# Side-chain substitutions in a minibinder against a 2EXR domain-containing protein

The target was a 2EXR domain-containing protein from Mycosphaerellaceae, represented by this sequence: MATFTCLPTELRLAIWQYSMPEPRNLILTWTGDDFKSNTPPPYVAHICHEAREEALKQYELTFAARGRRARVLFDFSKDTLYITDDALIMLTPKTLSRIQKLKHFRNDSFMAQKCSS

The starting design was a 71-residue minibinder: LEEALKLLKKLVEIAEKNKGDKELHKWIYFYAEILMRVLYRRMRRNPNYDEKVVRKIMEKYYEIVRIIRSN

The site combined the target's N-terminal loop, including F4 and L7, with a helical surface bearing I15, W16 and Y18, and extended to Y43 and I47. The binder's second helix ran across this largely hydrophobic patch, while its first helix added packing from target L7 to Y18. All structures and binding effects described here were computed, not measured.

Each variant carried one substitution and was compared with the incumbent, the best design up to that point.

## E23S

Binder E23, in the second helix, had no persistent contact with the target. Its replacement by serine was predicted to leave binding about the same and was not kept. The serine grazed target T5, and the hydrogen bond from binder R37 to target Y43 disappeared, with no evident net cost.

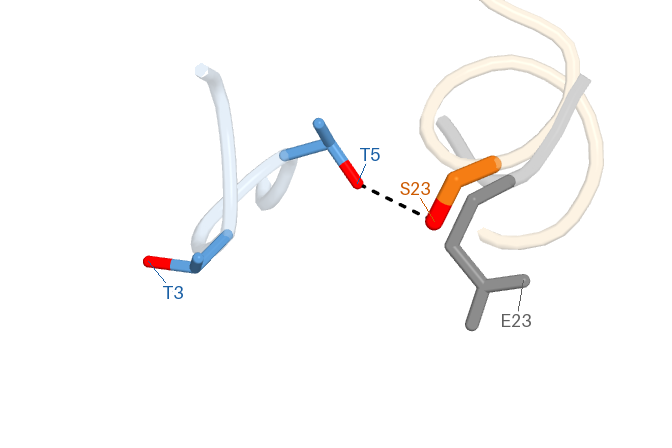
E23S near target T3 and T5, with the old side chain in gray, the new one in orange and target residues in blue. Only one of the repeated predictions is pictured each time, with dashes for its possible hydrogen bonds; the text follows the consensus of the predictions, so the two can differ.

## I28K

Binder I28, also in the second helix, made only light contact with target L7. Lysine here was strongly disfavored by the calculation. The variant could not be placed reliably on the target, so any explanation is tentative, but a charge may have been poorly tolerated beside this hydrophobic surface.

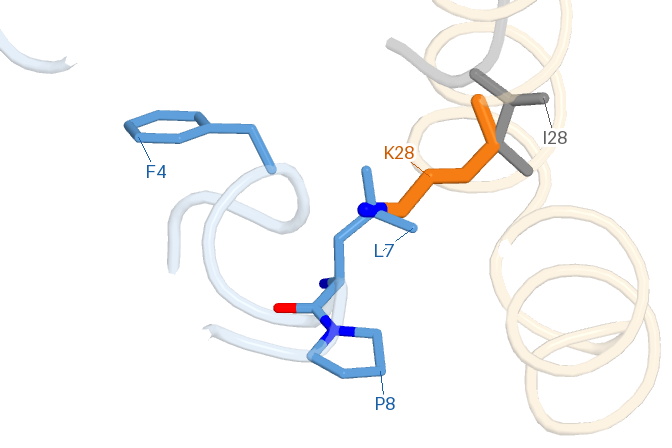
I28K laid onto the earlier design's pose, with target F4, L7 and P8.

## V38H

Farther along the second helix, binder V38 rested against target Y18 and S19. Histidine made little predicted difference, and valine stayed. The new ring retained that packing and hydrogen-bonded to the backbone of both residues. Other contacts shifted, with binder R42 losing its packing and backbone bond to target Y18, so gains and losses may have cancelled.

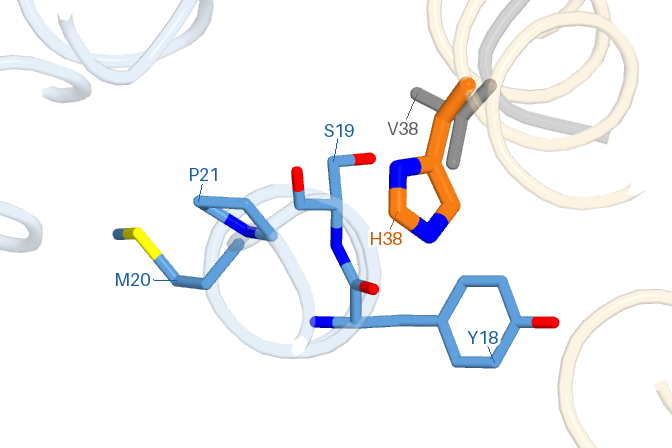
V38H beside target Y18, S19, M20 and P21.

## Y31Q

Binder Y31 projected from the second helix among target L7, R12, I15 and W16. Changing it to glutamine was expected to reduce affinity, and tyrosine was retained. No dependable binding geometry emerged. A flexible polar side chain was probably a poor substitute for a broad ring in these mostly nonpolar surroundings.

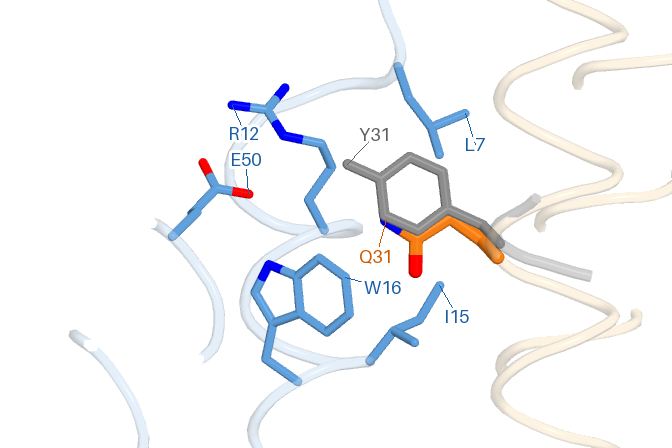
Y31Q among target L7, R12, I15, W16 and E50.

## R37E

Binder R37, in the second helix, lay against target Y43 and hydrogen-bonded to it. Reversing its charge with glutamate was predicted to boost binding, and this variant became the incumbent. E37 kept the packing without the hydrogen bond, while binder V38 also reached target Y43 and binder I14 lost contact with target P8. Better packing around the tyrosine or a more suitable charge balance may have contributed.

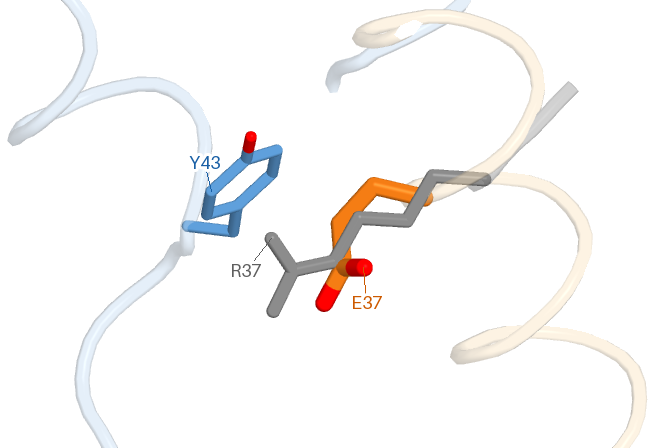
R37E next to target Y43.

## N18S

Binder N18 occupied the loop between the first two helices and made no sustained target contact. The predicted effect of serine was neutral, leaving the incumbent in place. Serine did not engage the target either, which plausibly explains the indifference.

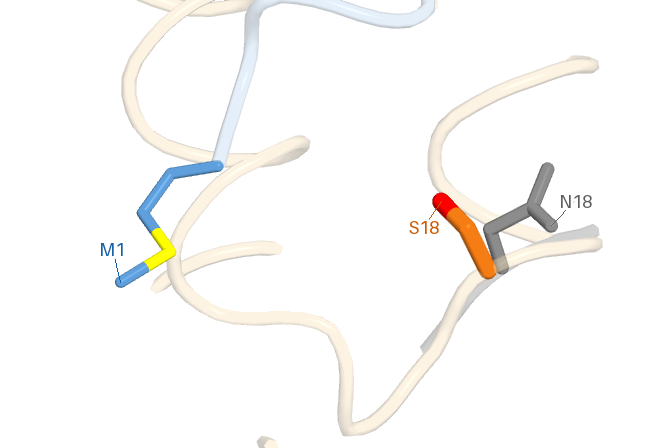
N18S shown with target M1.

## Y31W

Tryptophan was substituted for binder Y31, whose ring contacted target L7, R12, I15 and W16. This was predicted to diminish binding sharply and was dropped. The modelled complex was too uncertain for contacts to be assigned. Aromatic character alone appeared insufficient, perhaps because the larger indole did not fit.

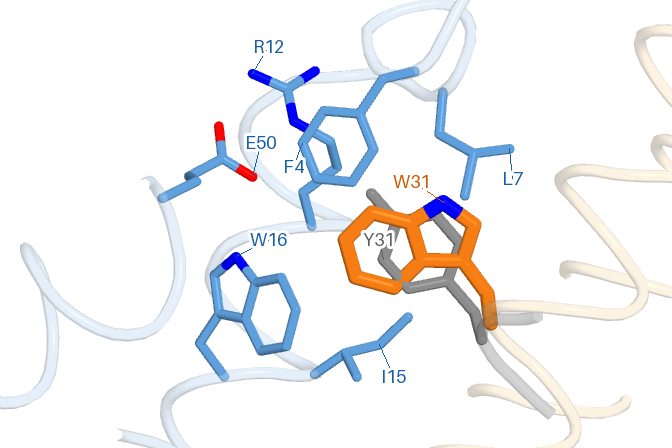
Y31W among target F4, L7, R12, I15, W16 and E50.

## L7Y

In the first helix, binder L7 packed against target A14, I15 and Y18. The calculation had no clear preference between tyrosine and leucine, so leucine remained. Tyrosine met the same partners, and binder F30 gained contact with target W16. This position seemed to accommodate a larger side chain without profiting from it.

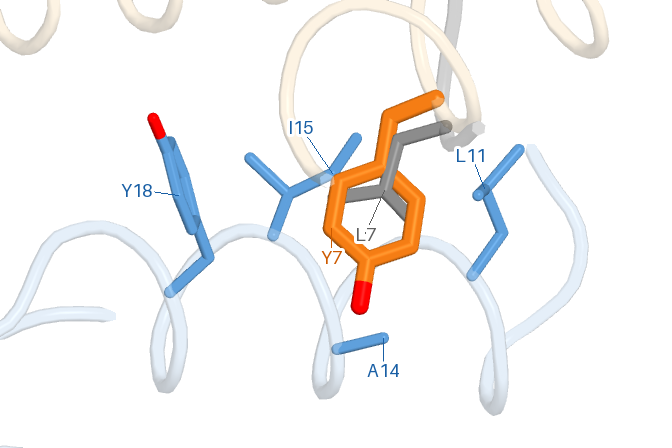
L7Y facing target L11, A14, I15 and Y18.

## W27E

In the incumbent, binder W27 on the second helix only brushed target F4. Glutamate in its place was expected to enhance affinity and was carried forward with R37E. E27 packed against target C6 and L7 and hydrogen-bonded to the latter's backbone. Loops often leave backbone NH groups exposed, and a carboxylate can accept hydrogen bonds from them, a likely advantage over the indole.

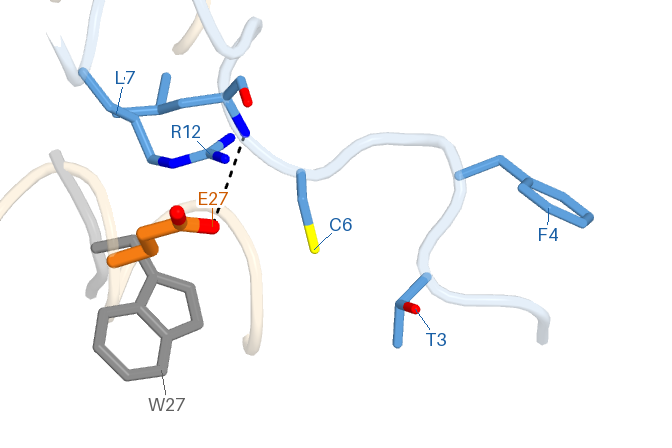
W27E near target T3, F4, C6, L7 and R12.

## Y31F

Binder Y31 now hydrogen-bonded to target E50 as well as contacting target L7, R12, I15 and W16. Phenylalanine, which lacks the hydroxyl, was favored by the calculation and joined the incumbent. The ring gave up the hydrogen bond, kept its packing partners and added target F4, while binder E27 gained a bond to the backbone of target T5. The hydroxyl may have cost more to bury than its hydrogen bond repaid.

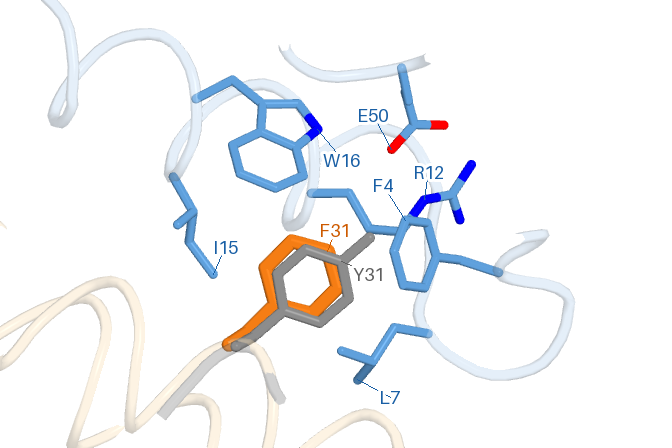
Y31F surrounded by target F4, L7, R12, I15, W16 and E50.

## R41Y

Binder R41, late in the second helix, leaned on target Y43. The predicted effect of tyrosine was negative, so arginine stayed. Y41 found no lasting partner, and binder R45 lost a hydrogen bond to the backbone of target P23. Arginine's long, flexible chain probably reached a surface that the rigid ring could not.

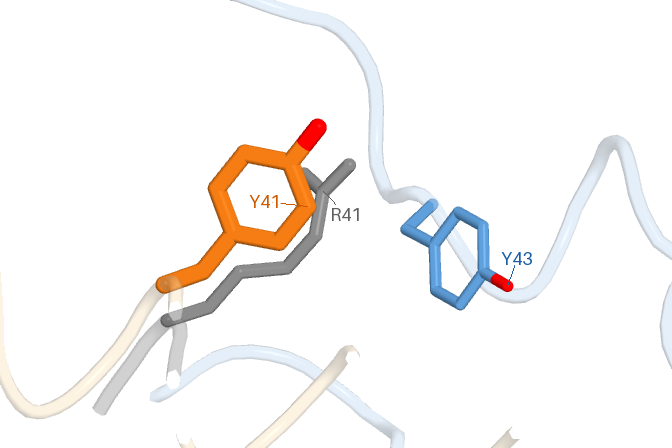
R41Y shown with target Y43.

## E27V

Binder E27 lay against target F4, C6 and L7 and hydrogen-bonded to the backbone of target T5, C6 and L7. Valine was predicted to diminish binding and was not adopted. It preserved those packing partners but could not form the hydrogen bonds, and binder I28 lost contact with target L7. This supported the inference that glutamate's value lay in recognizing the loop's backbone.

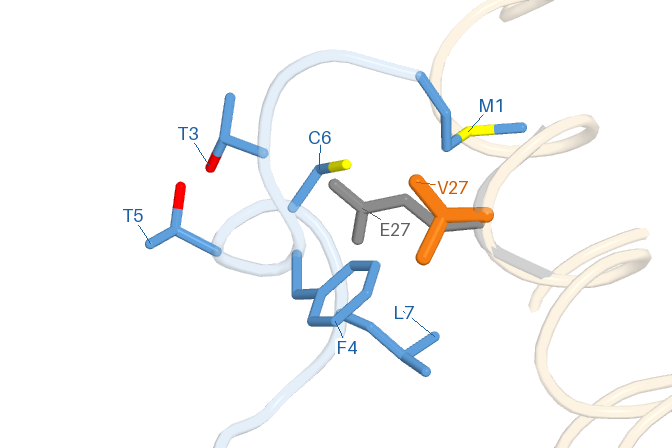
E27V beside target M1, T3, F4, T5, C6 and L7.

## L1M

At the binder's N terminus, L1 made glancing contact with target Y18. Methionine had a positive predicted effect and was added to the incumbent. It touched the same tyrosine just as lightly, so the contacts did not explain the gain.

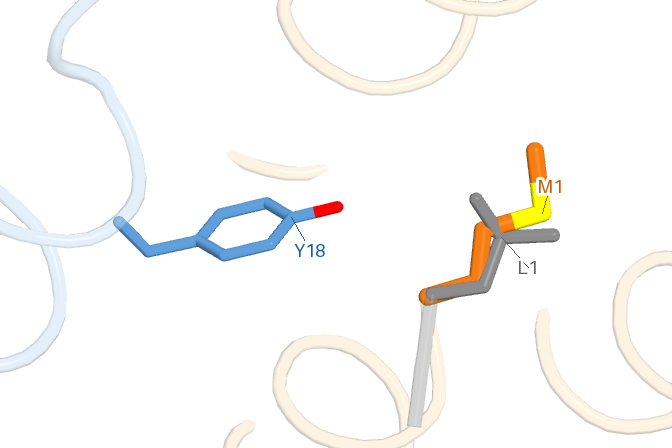
L1M near target Y18.

## F31I

Binder F31 sat among target F4, L7, R12, I15 and W16. Exchanging it for isoleucine was expected to reduce affinity greatly, and the incumbent stood. I31 still met target F4, I15 and W16 but no longer reached L7 or R12. Although hydrophobic, the shorter, branched side chain apparently could not span the pocket.

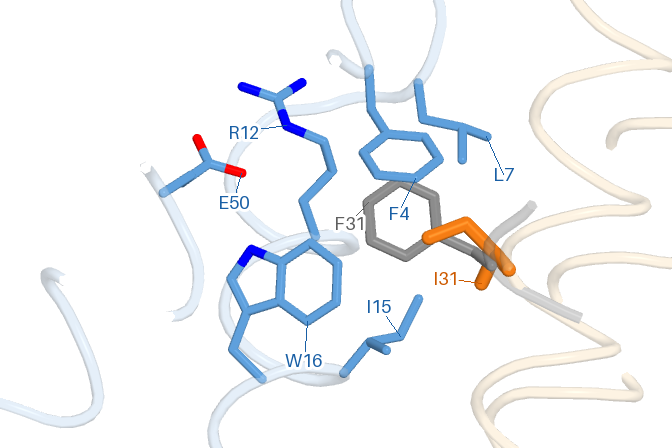
I31 in place of F31, with target F4, L7, R12, I15, W16 and E50.

## F31V

Valine was next substituted for binder F31 in the same pocket. The calculation disfavored it, and phenylalanine was kept. V31 contacted target F4, L7 and I15 but missed R12 and W16, while binder L11 and I14 lost their packing against target L7. Incomplete filling was again the likely cause, although the contacts did not show why isoleucine carried the larger penalty.

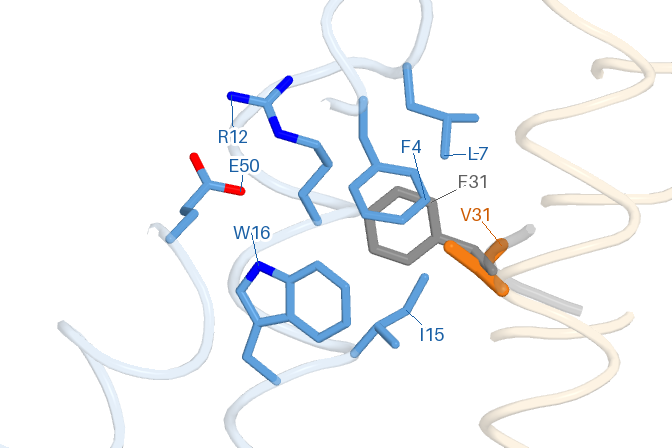
F31V among target F4, L7, R12, I15, W16 and E50.

## K6R

Binder K6, in the first helix, had no regular partner on the target. With arginine, expected affinity was essentially unchanged, and the substitution was set aside. R6 preserved the charge and only skimmed target A14, presumably too little to matter.

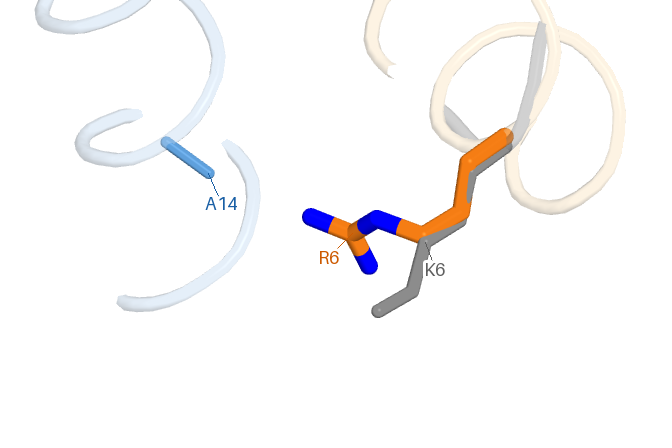
K6R near target A14.

## R42L

Binder R42, in the second helix, packed against target Y18 and hydrogen-bonded to the backbone of target Y18 and M20. Leucine was predicted to diminish binding, so arginine remained. L42 traded these interactions for packing against target E22. The likely loss was arginine's ability to donate hydrogen bonds to carbonyls exposed at the end of the target helix.

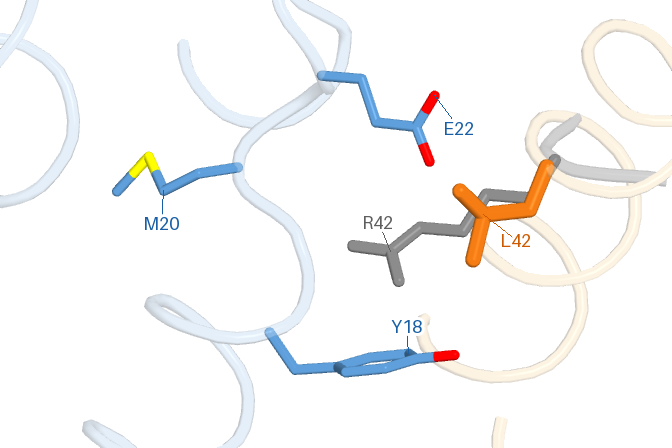
R42L beside target Y18, M20 and E22.

## R45M

At the end of the second helix, binder R45 now had only marginal contact with target E22, P23 and R24. Methionine was neither favored nor disfavored by the calculation and was not retained. It made no consistent target contact, suggesting that the arginine had contributed little.

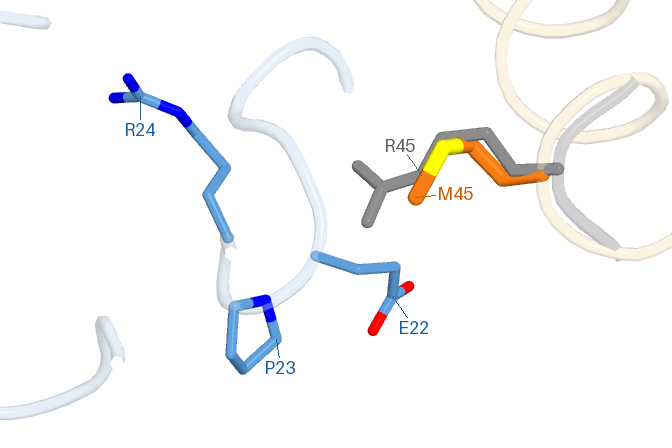
R45M shown with target E22, P23 and R24.

## R45N

Binder R45, still at the fringe of target E22, P23 and R24, was changed to asparagine. Predicted binding stayed about level, and the incumbent was unchanged. N45 formed no stable contact with the target. Charged, nonpolar and small polar residues thus fared alike, as would be expected at a peripheral position.

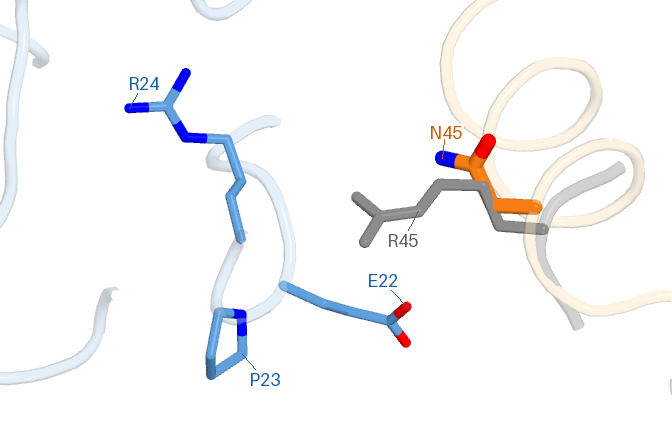
R45N shown with target E22, P23 and R24.

## The final design: L1M/W27E/Y31F/R37E

The best design overall combined the four retained substitutions: MEEALKLLKKLVEIAEKNKGDKELHKEIYFFAEILMEVLYRRMRRNPNYDEKVVRKIMEKYYEIVRIIRSN

It was strongly favored over the starting design by the calculation, and its interface was predicted with confidence.

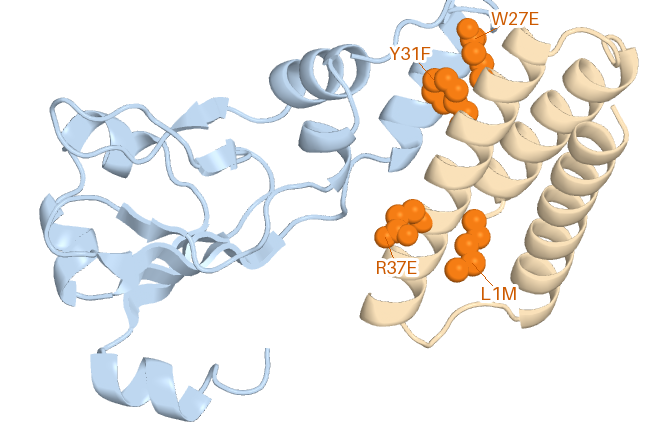
The final complex, with the target in pale blue, the binder in pale orange and the side chains that differ from the start as orange spheres.

## What the predictions favored

The predictions favored a hydrophobic center flanked by side chains that hydrogen-bonded to the target's backbone. At the center, binder position 31 was best served by phenylalanine, set among target F4, L7, R12, I15 and W16. On one flank, glutamate at binder position 27 engaged the backbone of target T5 through L7. On the other, arginine at position 42 bonded to the backbone of target Y18 and M20.

Beside target Y43, the preferred binder residues were glutamate at 37 and arginine at 41. Methionine was preferred at position 1, for no evident structural reason. Binder positions 7 and 38 supplied packing but tolerated the rings tried there, while substitutions at 6, 18, 23 and 45 made little difference.

The calculations argued against a polar, oversized or short branched side chain at binder position 31, lysine at 28 and tyrosine at 41. They also argued against exchanging the backbone hydrogen bonds at 27 and 42 for nonpolar contact alone.